The target is the molybdopterin synthase sulfur carrier subunit from Basidiomycota.

Target sequence: MSRPTITVLYFASASTATGLTTETVPIPESGQTLSELATILTARHPNASNLKEILDSSQWSVDCEMIDEPEKLVLKGGEEVAVICPVSGG

Starting minibinder sequence: SMERKVRSYLYRVAKILQEEGFLEMADEKASQLALPEADLESLLEQVKEVEEIVKEEDKEAVRQFIRVLREAIAQQ

All structures and binding effects described here are predicted by computation, and none has been measured in a lab.

## Asp27Leu

The first candidate puts leucine in place of Asp27 on the binder's second helix. The aspartate rests against the target's Ala12 and hydrogen bonds to its backbone.

Predicted affinity is far lower than for the starting sequence, which remains the parent. The candidate cannot be placed reliably on the target. A leucine side chain cannot form hydrogen bonds, so the mutation may remove a polar anchor.

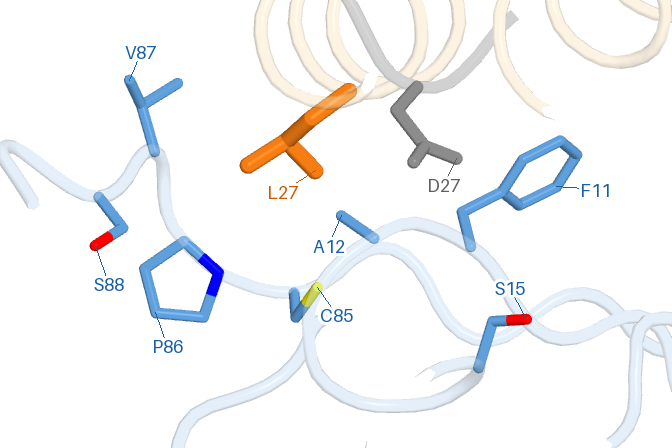
Asp27Leu, with the old side chain in gray, the new one in orange and target residues, including Phe11, Ala12 and Val87, in blue. In every panel, a dashed line is a polar contact in that particular model; only those that persist from model to model count as bonds in the text.

## Asp27Ser

Here the same aspartate, the partner of the target's Ala12, becomes a small, polar serine.

Again, predicted affinity is much lower. Serine keeps both the packing and the backbone hydrogen bond, and the binder's Ser31 gains a contact with the target's Val87. A hydrogen bond alone seems insufficient, and aspartate's charge or exact reach probably matters too.

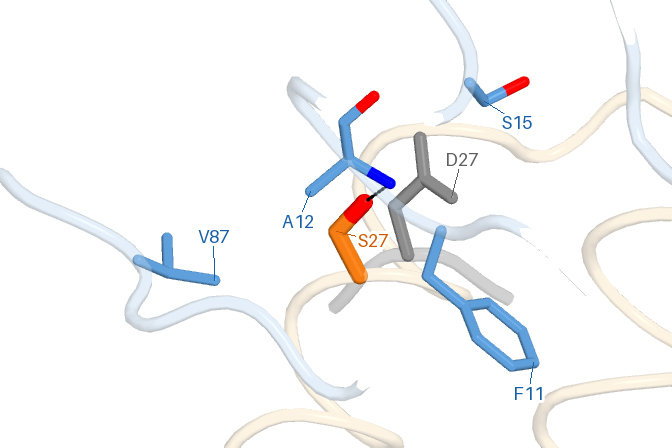
Asp27Ser beside the target's Phe11, Ala12, Ser15 and Val87.

## Ala34Leu

Further along the second helix, Ala34 uses its backbone to hydrogen bond with the target's Gln59. This mutation swaps its methyl group for a leucine side chain.

Predicted affinity is far higher, and the candidate becomes the parent sequence. Leu34 lies against the target's Gln59, Ile84, Cys85 and Pro86. Elsewhere on the binder, Ser31 now touches that same proline, while Arg4 loses its salt bridge to the target's Glu65. Leucine likely helps by burying a mostly nonpolar patch that alanine is too short to cover.

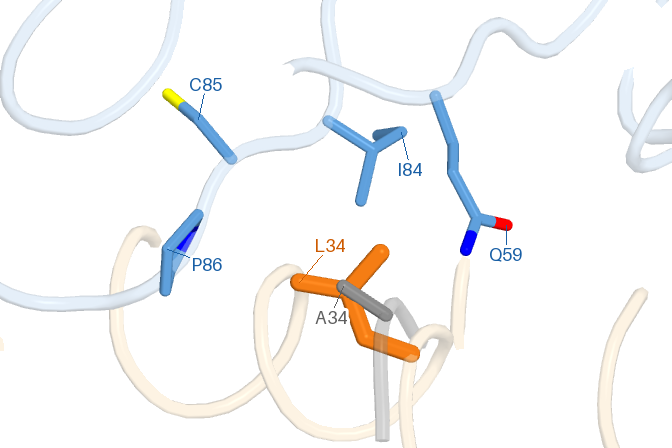
Ala34Leu with the target's Gln59, Ile84, Cys85 and Pro86.

## Ser31Gln

One helical turn before Leu34, the binder's Ser31 touches Pro86 and Val87 in a target loop. It is changed to the longer glutamine.

The result is a much lower predicted affinity. Gln31 hydrogen bonds to the target backbone at Cys85 and Val87 and still packs against Val87, but it leaves Pro86, and the binder's Leu34 loses Cys85. The new bonds may not repay the cost of disturbed packing and of pulling polar groups out of water.

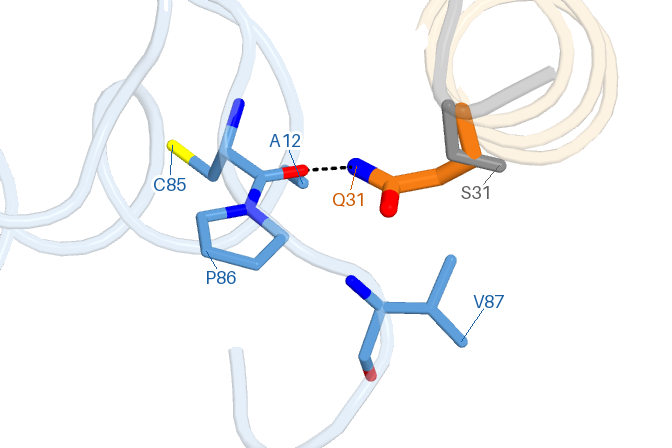
Ser31Gln near the target's Ala12, Cys85, Pro86 and Val87.

## Leu34His

The binder's Leu34 covers the target's Gln59, Ile84, Cys85 and Pro86. Histidine puts a flat, polar ring in its place.

Predicted affinity comes out far lower. His34 touches the same residues and adds hydrogen bonds to Gln59 and the Cys85 backbone, while the binder's Ser31 loses Pro86. The patch appears to value leucine's shape and hydrophobic surface above extra polar bonds.

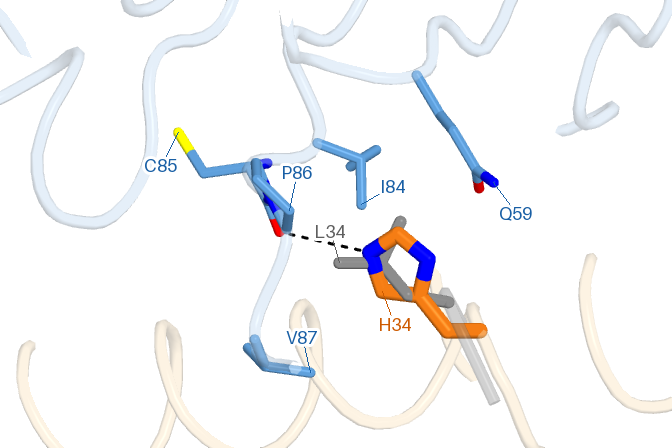
Leu34His among the target's Gln59, Ile84, Cys85, Pro86 and Val87.

## Ser31Leu

This candidate returns to the binder's Ser31, offering a leucine to its nonpolar target neighbors, Pro86 and Val87.

Compared with the parent sequence, predicted affinity is much lower. Leu31 touches both neighbors, but the binder's Leu34 slips off the target's Cys85, as it does with Ser31Gln. Interference with Leu34 may be part of the cost.

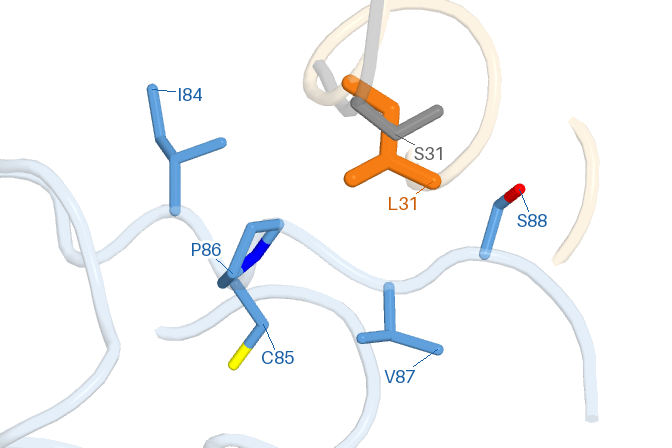
Ser31Leu alongside the target stretch from Ile84 to Ser88.

## Ala38Leu

Ala38 lies in the loop after the binder's second helix and makes no lasting contact with the target. It becomes leucine.

Predicted affinity is higher, so Ala38Leu joins Ala34Leu in the parent sequence. Leu38 does not settle against the target either, and the binder's Ser31 loses touch with the target's Pro86. The contacts do not explain the gain, though an effect on the loop's own conformation is possible.

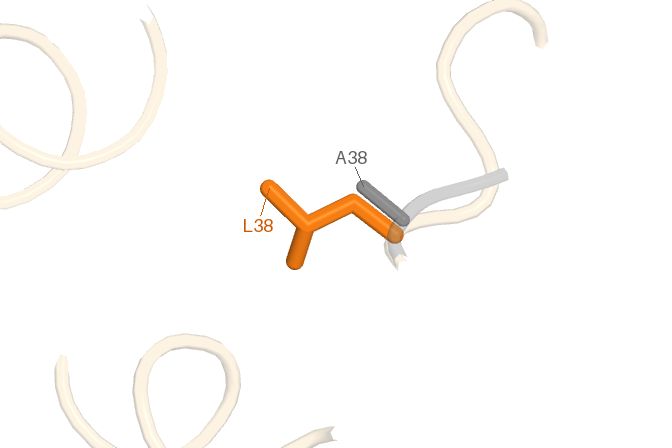
Ala38Leu, with no target residue near enough to be drawn.

## Gln18Ala

On the binder's first helix, Gln18 hydrogen bonds to the backbone of the target's Tyr10 and leans on Phe11 and Thr21. The mutation trims it to alanine.

This leaves predicted affinity far lower. Ala18 only grazes Phe11, and the other contacts are gone. Glutamine probably suits the site because it is long enough to pack across the surface while bringing its amide to the backbone of a target strand.

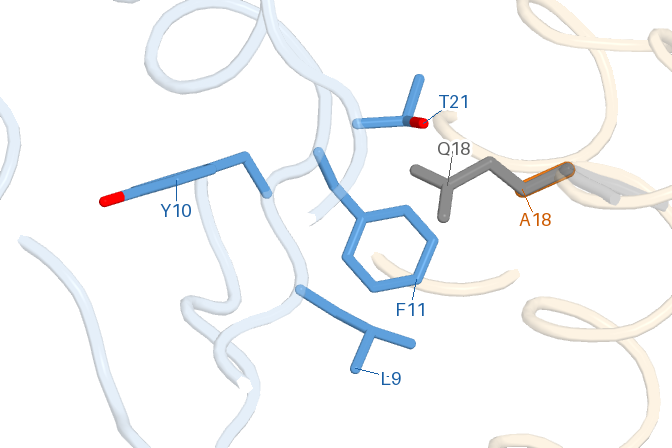
Gln18Ala facing the target's Leu9, Tyr10, Phe11 and Thr21.

## Leu34Trp

Tryptophan, the largest side chain, now replaces the binder's Leu34 over the target's Gln59, Ile84, Cys85 and Pro86.

The candidate has a much lower predicted affinity. Trp34 keeps those partners, extends to the target's Ser57 and Ser58, and hydrogen bonds to the backbone of Ile84 and Cys85. On the binder's first helix, Tyr11 trades its hydrogen bond and packing with the target's Glu80 for contacts with Ser61 and Ile84. Making room for the ring may shift the binder at the expense of interactions elsewhere.

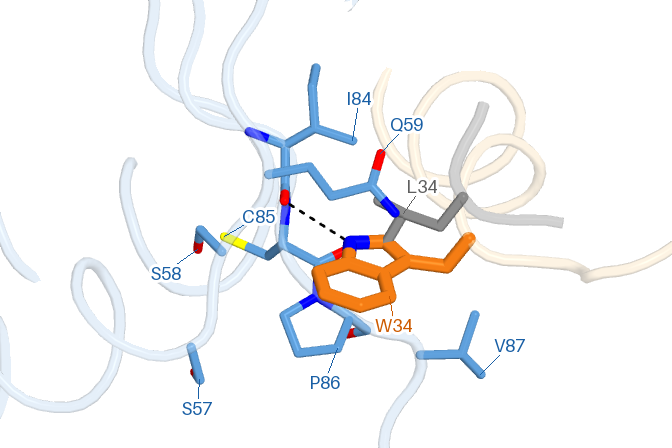
Leu34Trp with target residues Ser57 to Gln59 and Ile84 to Val87.

## Asp27Glu

The binder's Asp27, hydrogen bonded to the target backbone at Ala12, changes to glutamate, which has the same charge and is one methylene longer.

Predicted affinity is lower by a wide margin. Glu27 still touches Ala12, but the hydrogen bond is missing. Together with the leucine and serine results, this suggests that the site needs a carboxylate held at just the distance aspartate provides.

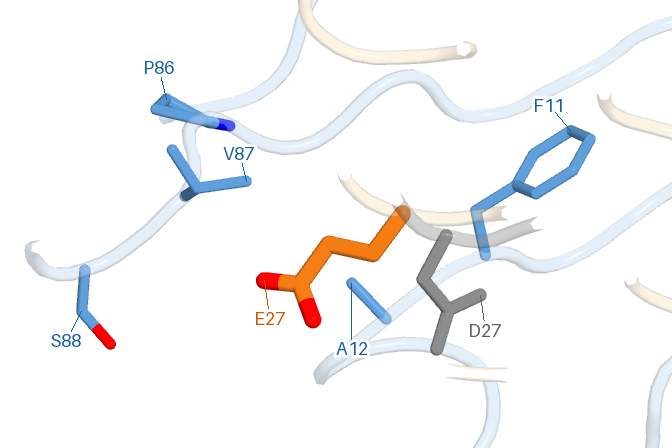
Asp27Glu near the target's Phe11, Ala12, Pro86, Val87 and Ser88.

## Ala30Ile

Ala30, on the binder's second helix, sits against the target's Phe11. Isoleucine brings a larger, branched hydrophobic group to that spot.

The mutation gives a lower predicted affinity. Ile30 reaches the target's Ile84 as well as Phe11. Among the other binder residues, Tyr11 gains contact with Phe11, Ala14 loses it, and Ser31 parts from the target's Val87. The space seems sized for alanine, so added bulk rearranges the surrounding packing.

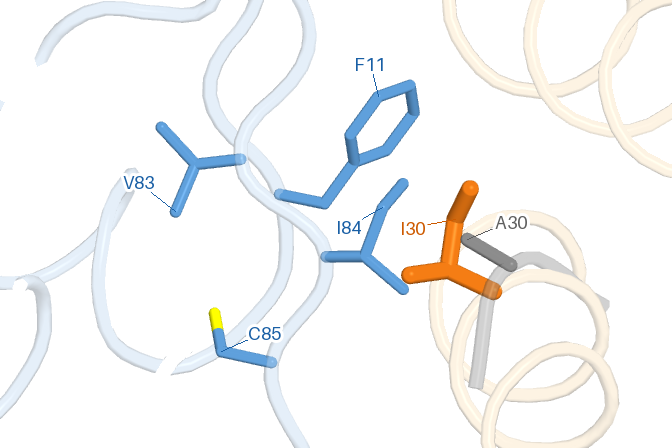
Ala30Ile beside the target's Phe11, Val83, Ile84 and Cys85.

## Ala26Ile

A turn earlier on the same helix, the binder's Ala26 only brushes the target's Phe11. This candidate places isoleucine there.

Predicted affinity ends up far lower, and no dependable model of the complex emerges. A light contact need not mean spare room: a bigger side chain could crowd either the target or the binder's own helices.

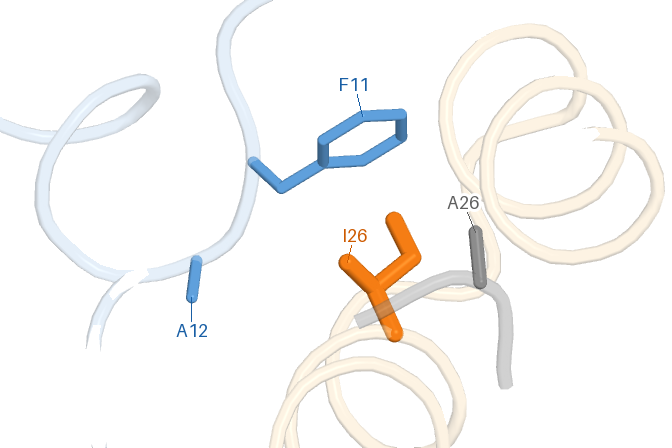
Ala26Ile with the target's Phe11 and Ala12.

## Ala30Val

Valine, one carbon smaller than isoleucine, takes the place of the binder's Ala30 against the target's Phe11.

Predicted affinity is lower here too. Val30 touches the target's Phe11 and Ile84, and the binder's Tyr11 picks up both while losing its packing against the target's Glu80. The binder's Ala14 again loses Phe11, and its Ser31 exchanges packing against the target's Val87 for a hydrogen bond to that residue's backbone. Even modest bulk appears to unsettle this area. Valine and isoleucine also branch close to the backbone, which generally suits a helix less well than alanine does.

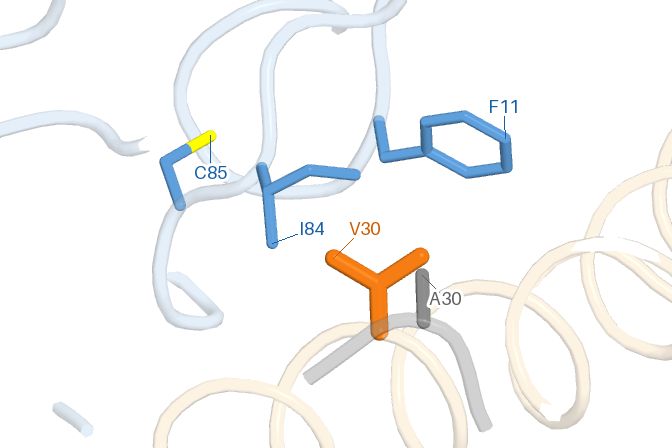
Ala30Val next to the target's Phe11, Ile84 and Cys85.

## Ser31Pro

In the current parent sequence, Ser31 rests against the target's Val87. The mutation turns it into proline.

A much lower predicted affinity follows. Pro31 keeps the Val87 contact, and the binder's Ala26 packs more fully against the target's Phe11, so the contacts offer little explanation. Proline lacks the backbone hydrogen used in helical bonding and may distort the second helix.

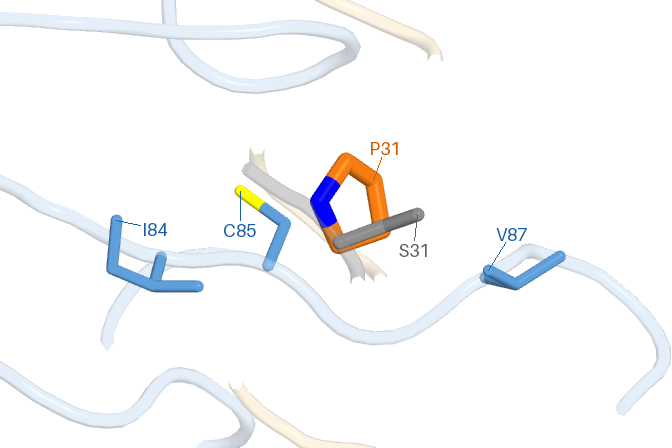
Ser31Pro near the target's Ile84, Cys85 and Val87.

## Ala26Tyr

The binder's Ala26, at the fringe of the target's Phe11, becomes an aromatic tyrosine.

For this candidate, predicted affinity is far lower. As with Ala26Ile, the bound arrangement is too uncertain to read contacts from. Similar results from such differently shaped side chains point to size as the likely problem.

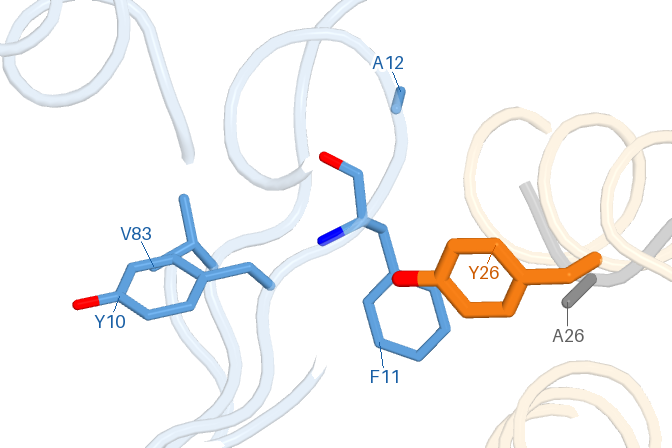
Ala26Tyr, overlaid on the parent's pose, with the target's Tyr10, Phe11, Ala12 and Val83.

## Ser31Glu

This mutation replaces the binder's Ser31, next to the target's Val87, with a negatively charged glutamate.

Predicted affinity is essentially unchanged, and the parent sequence keeps its serine. Glu31 packs against the target's Pro86 and Val87 and hydrogen bonds to the Val87 backbone. Length alone is evidently no obstacle here. Unlike glutamine and leucine, glutamate leaves the binder's Leu34 in contact with the target's Cys85. That may explain the tolerance, although those earlier candidates also lack Ala38Leu.

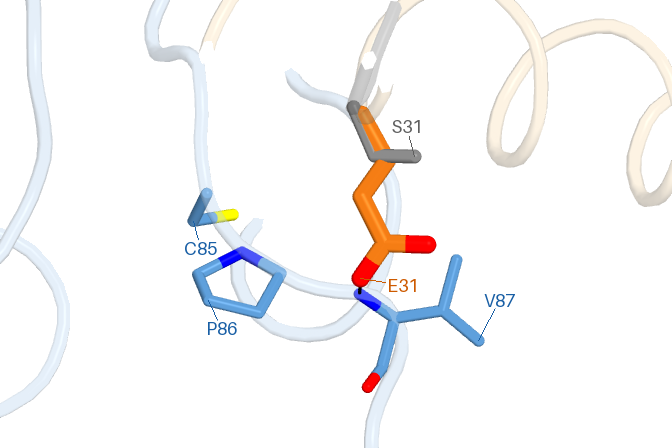
Ser31Glu alongside the target's Cys85, Pro86 and Val87.

## Leu34Met

Methionine, hydrophobic and unbranched, substitutes for the binder's Leu34 on the target patch of Gln59, Ile84, Cys85 and Pro86.

The swap yields a lower predicted affinity, though the drop is smaller than with histidine or tryptophan. Met34 touches the same residues as leucine, so the contacts do not account for the difference. Its more flexible chain may cost more to hold in place.

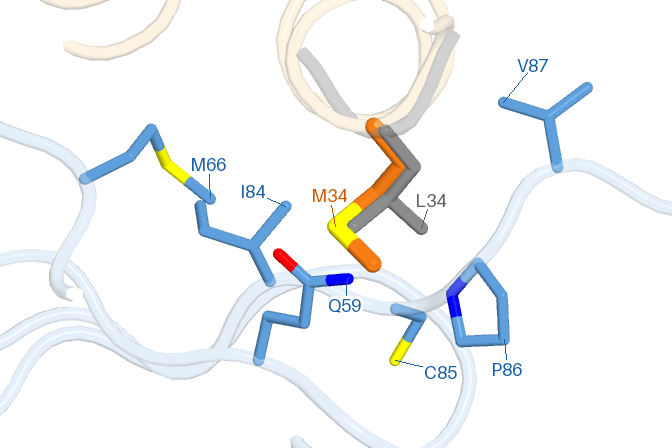
Leu34Met with the target's Gln59, Met66 and Ile84 to Val87.

## Leu33Phe

Leu33, on the binder's second helix, nestles against the target's Met66 and Ile84. It is mutated to phenylalanine.

Predicted affinity is much lower than the parent's. Phe33 keeps both partners, and the binder's Leu34 now reaches Met66 too. On the first helix, however, Tyr11 stops packing against the target's Glu80, and Ala14 loses the target's Phe11. The rigid ring may act as a wedge that nudges this helix out of position.

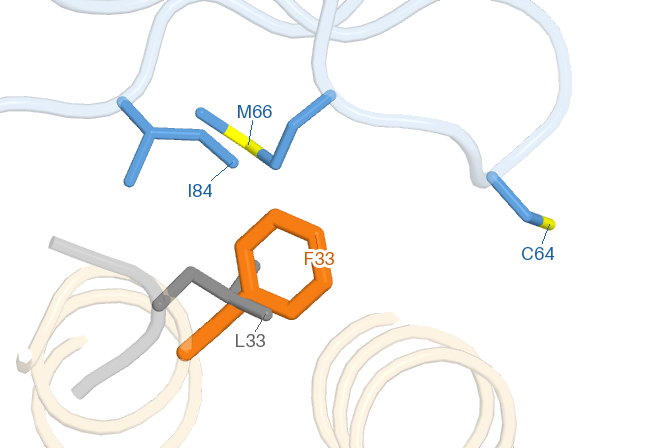
Leu33Phe beside the target's Cys64, Met66 and Ile84.

## What the target wants from a binder

The best candidate carries Ala34Leu and Ala38Leu, and its predicted affinity is far higher than that of the starting sequence.

Final sequence: SMERKVRSYLYRVAKILQEEGFLEMADEKASQLLLPELDLESLLEQVKEVEEIVKEEDKEAVRQFIRVLREAIAQQ

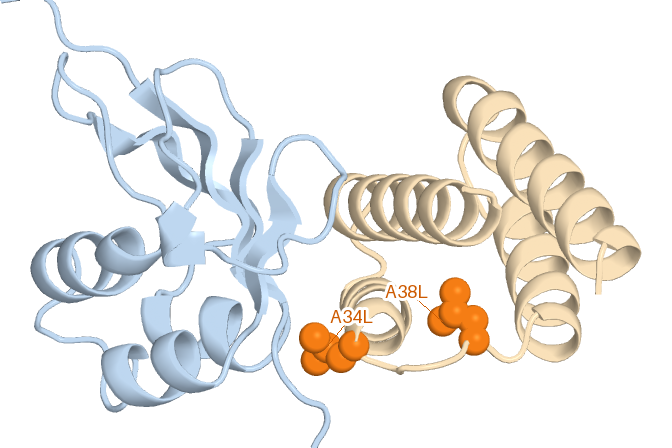
The whole final complex, with the target in pale blue, the binder in pale orange and the side chains changed by Ala34Leu and Ala38Leu as orange spheres.

In the confidently modelled complex, two binder helices carry the interface. On the first, the predictions favor a long, polar glutamine at position 18, reaching the target's Tyr10 backbone. Nearby, Tyr11 and Lys15 engage the target's Glu80, Ala14 meets its Phe11, Ser8 bonds to its Cys64 backbone, and Arg4 once more pairs with its Glu65. These neighbors are never mutated, so their individual value is untested.

On the second helix, the predictions favor aspartate at 27 for the target's Ala12 backbone, small alanines at 26 and 30 near its Phe11, and leucines at 33 and 34 for the largely nonpolar surface around its Ile84. Binder position 31 accepts serine or glutamate, while glutamine, leucine and proline fare poorly. Leucine is preferred to alanine at loop position 38, for reasons the interface does not reveal.

The predictions argue against altering Asp27, shortening Gln18, enlarging the alanines at 26 and 30, or putting aromatic rings at 33 and 34. They favor side chains that fit without displacing their neighbors, since added contacts here often come with lower predicted affinity.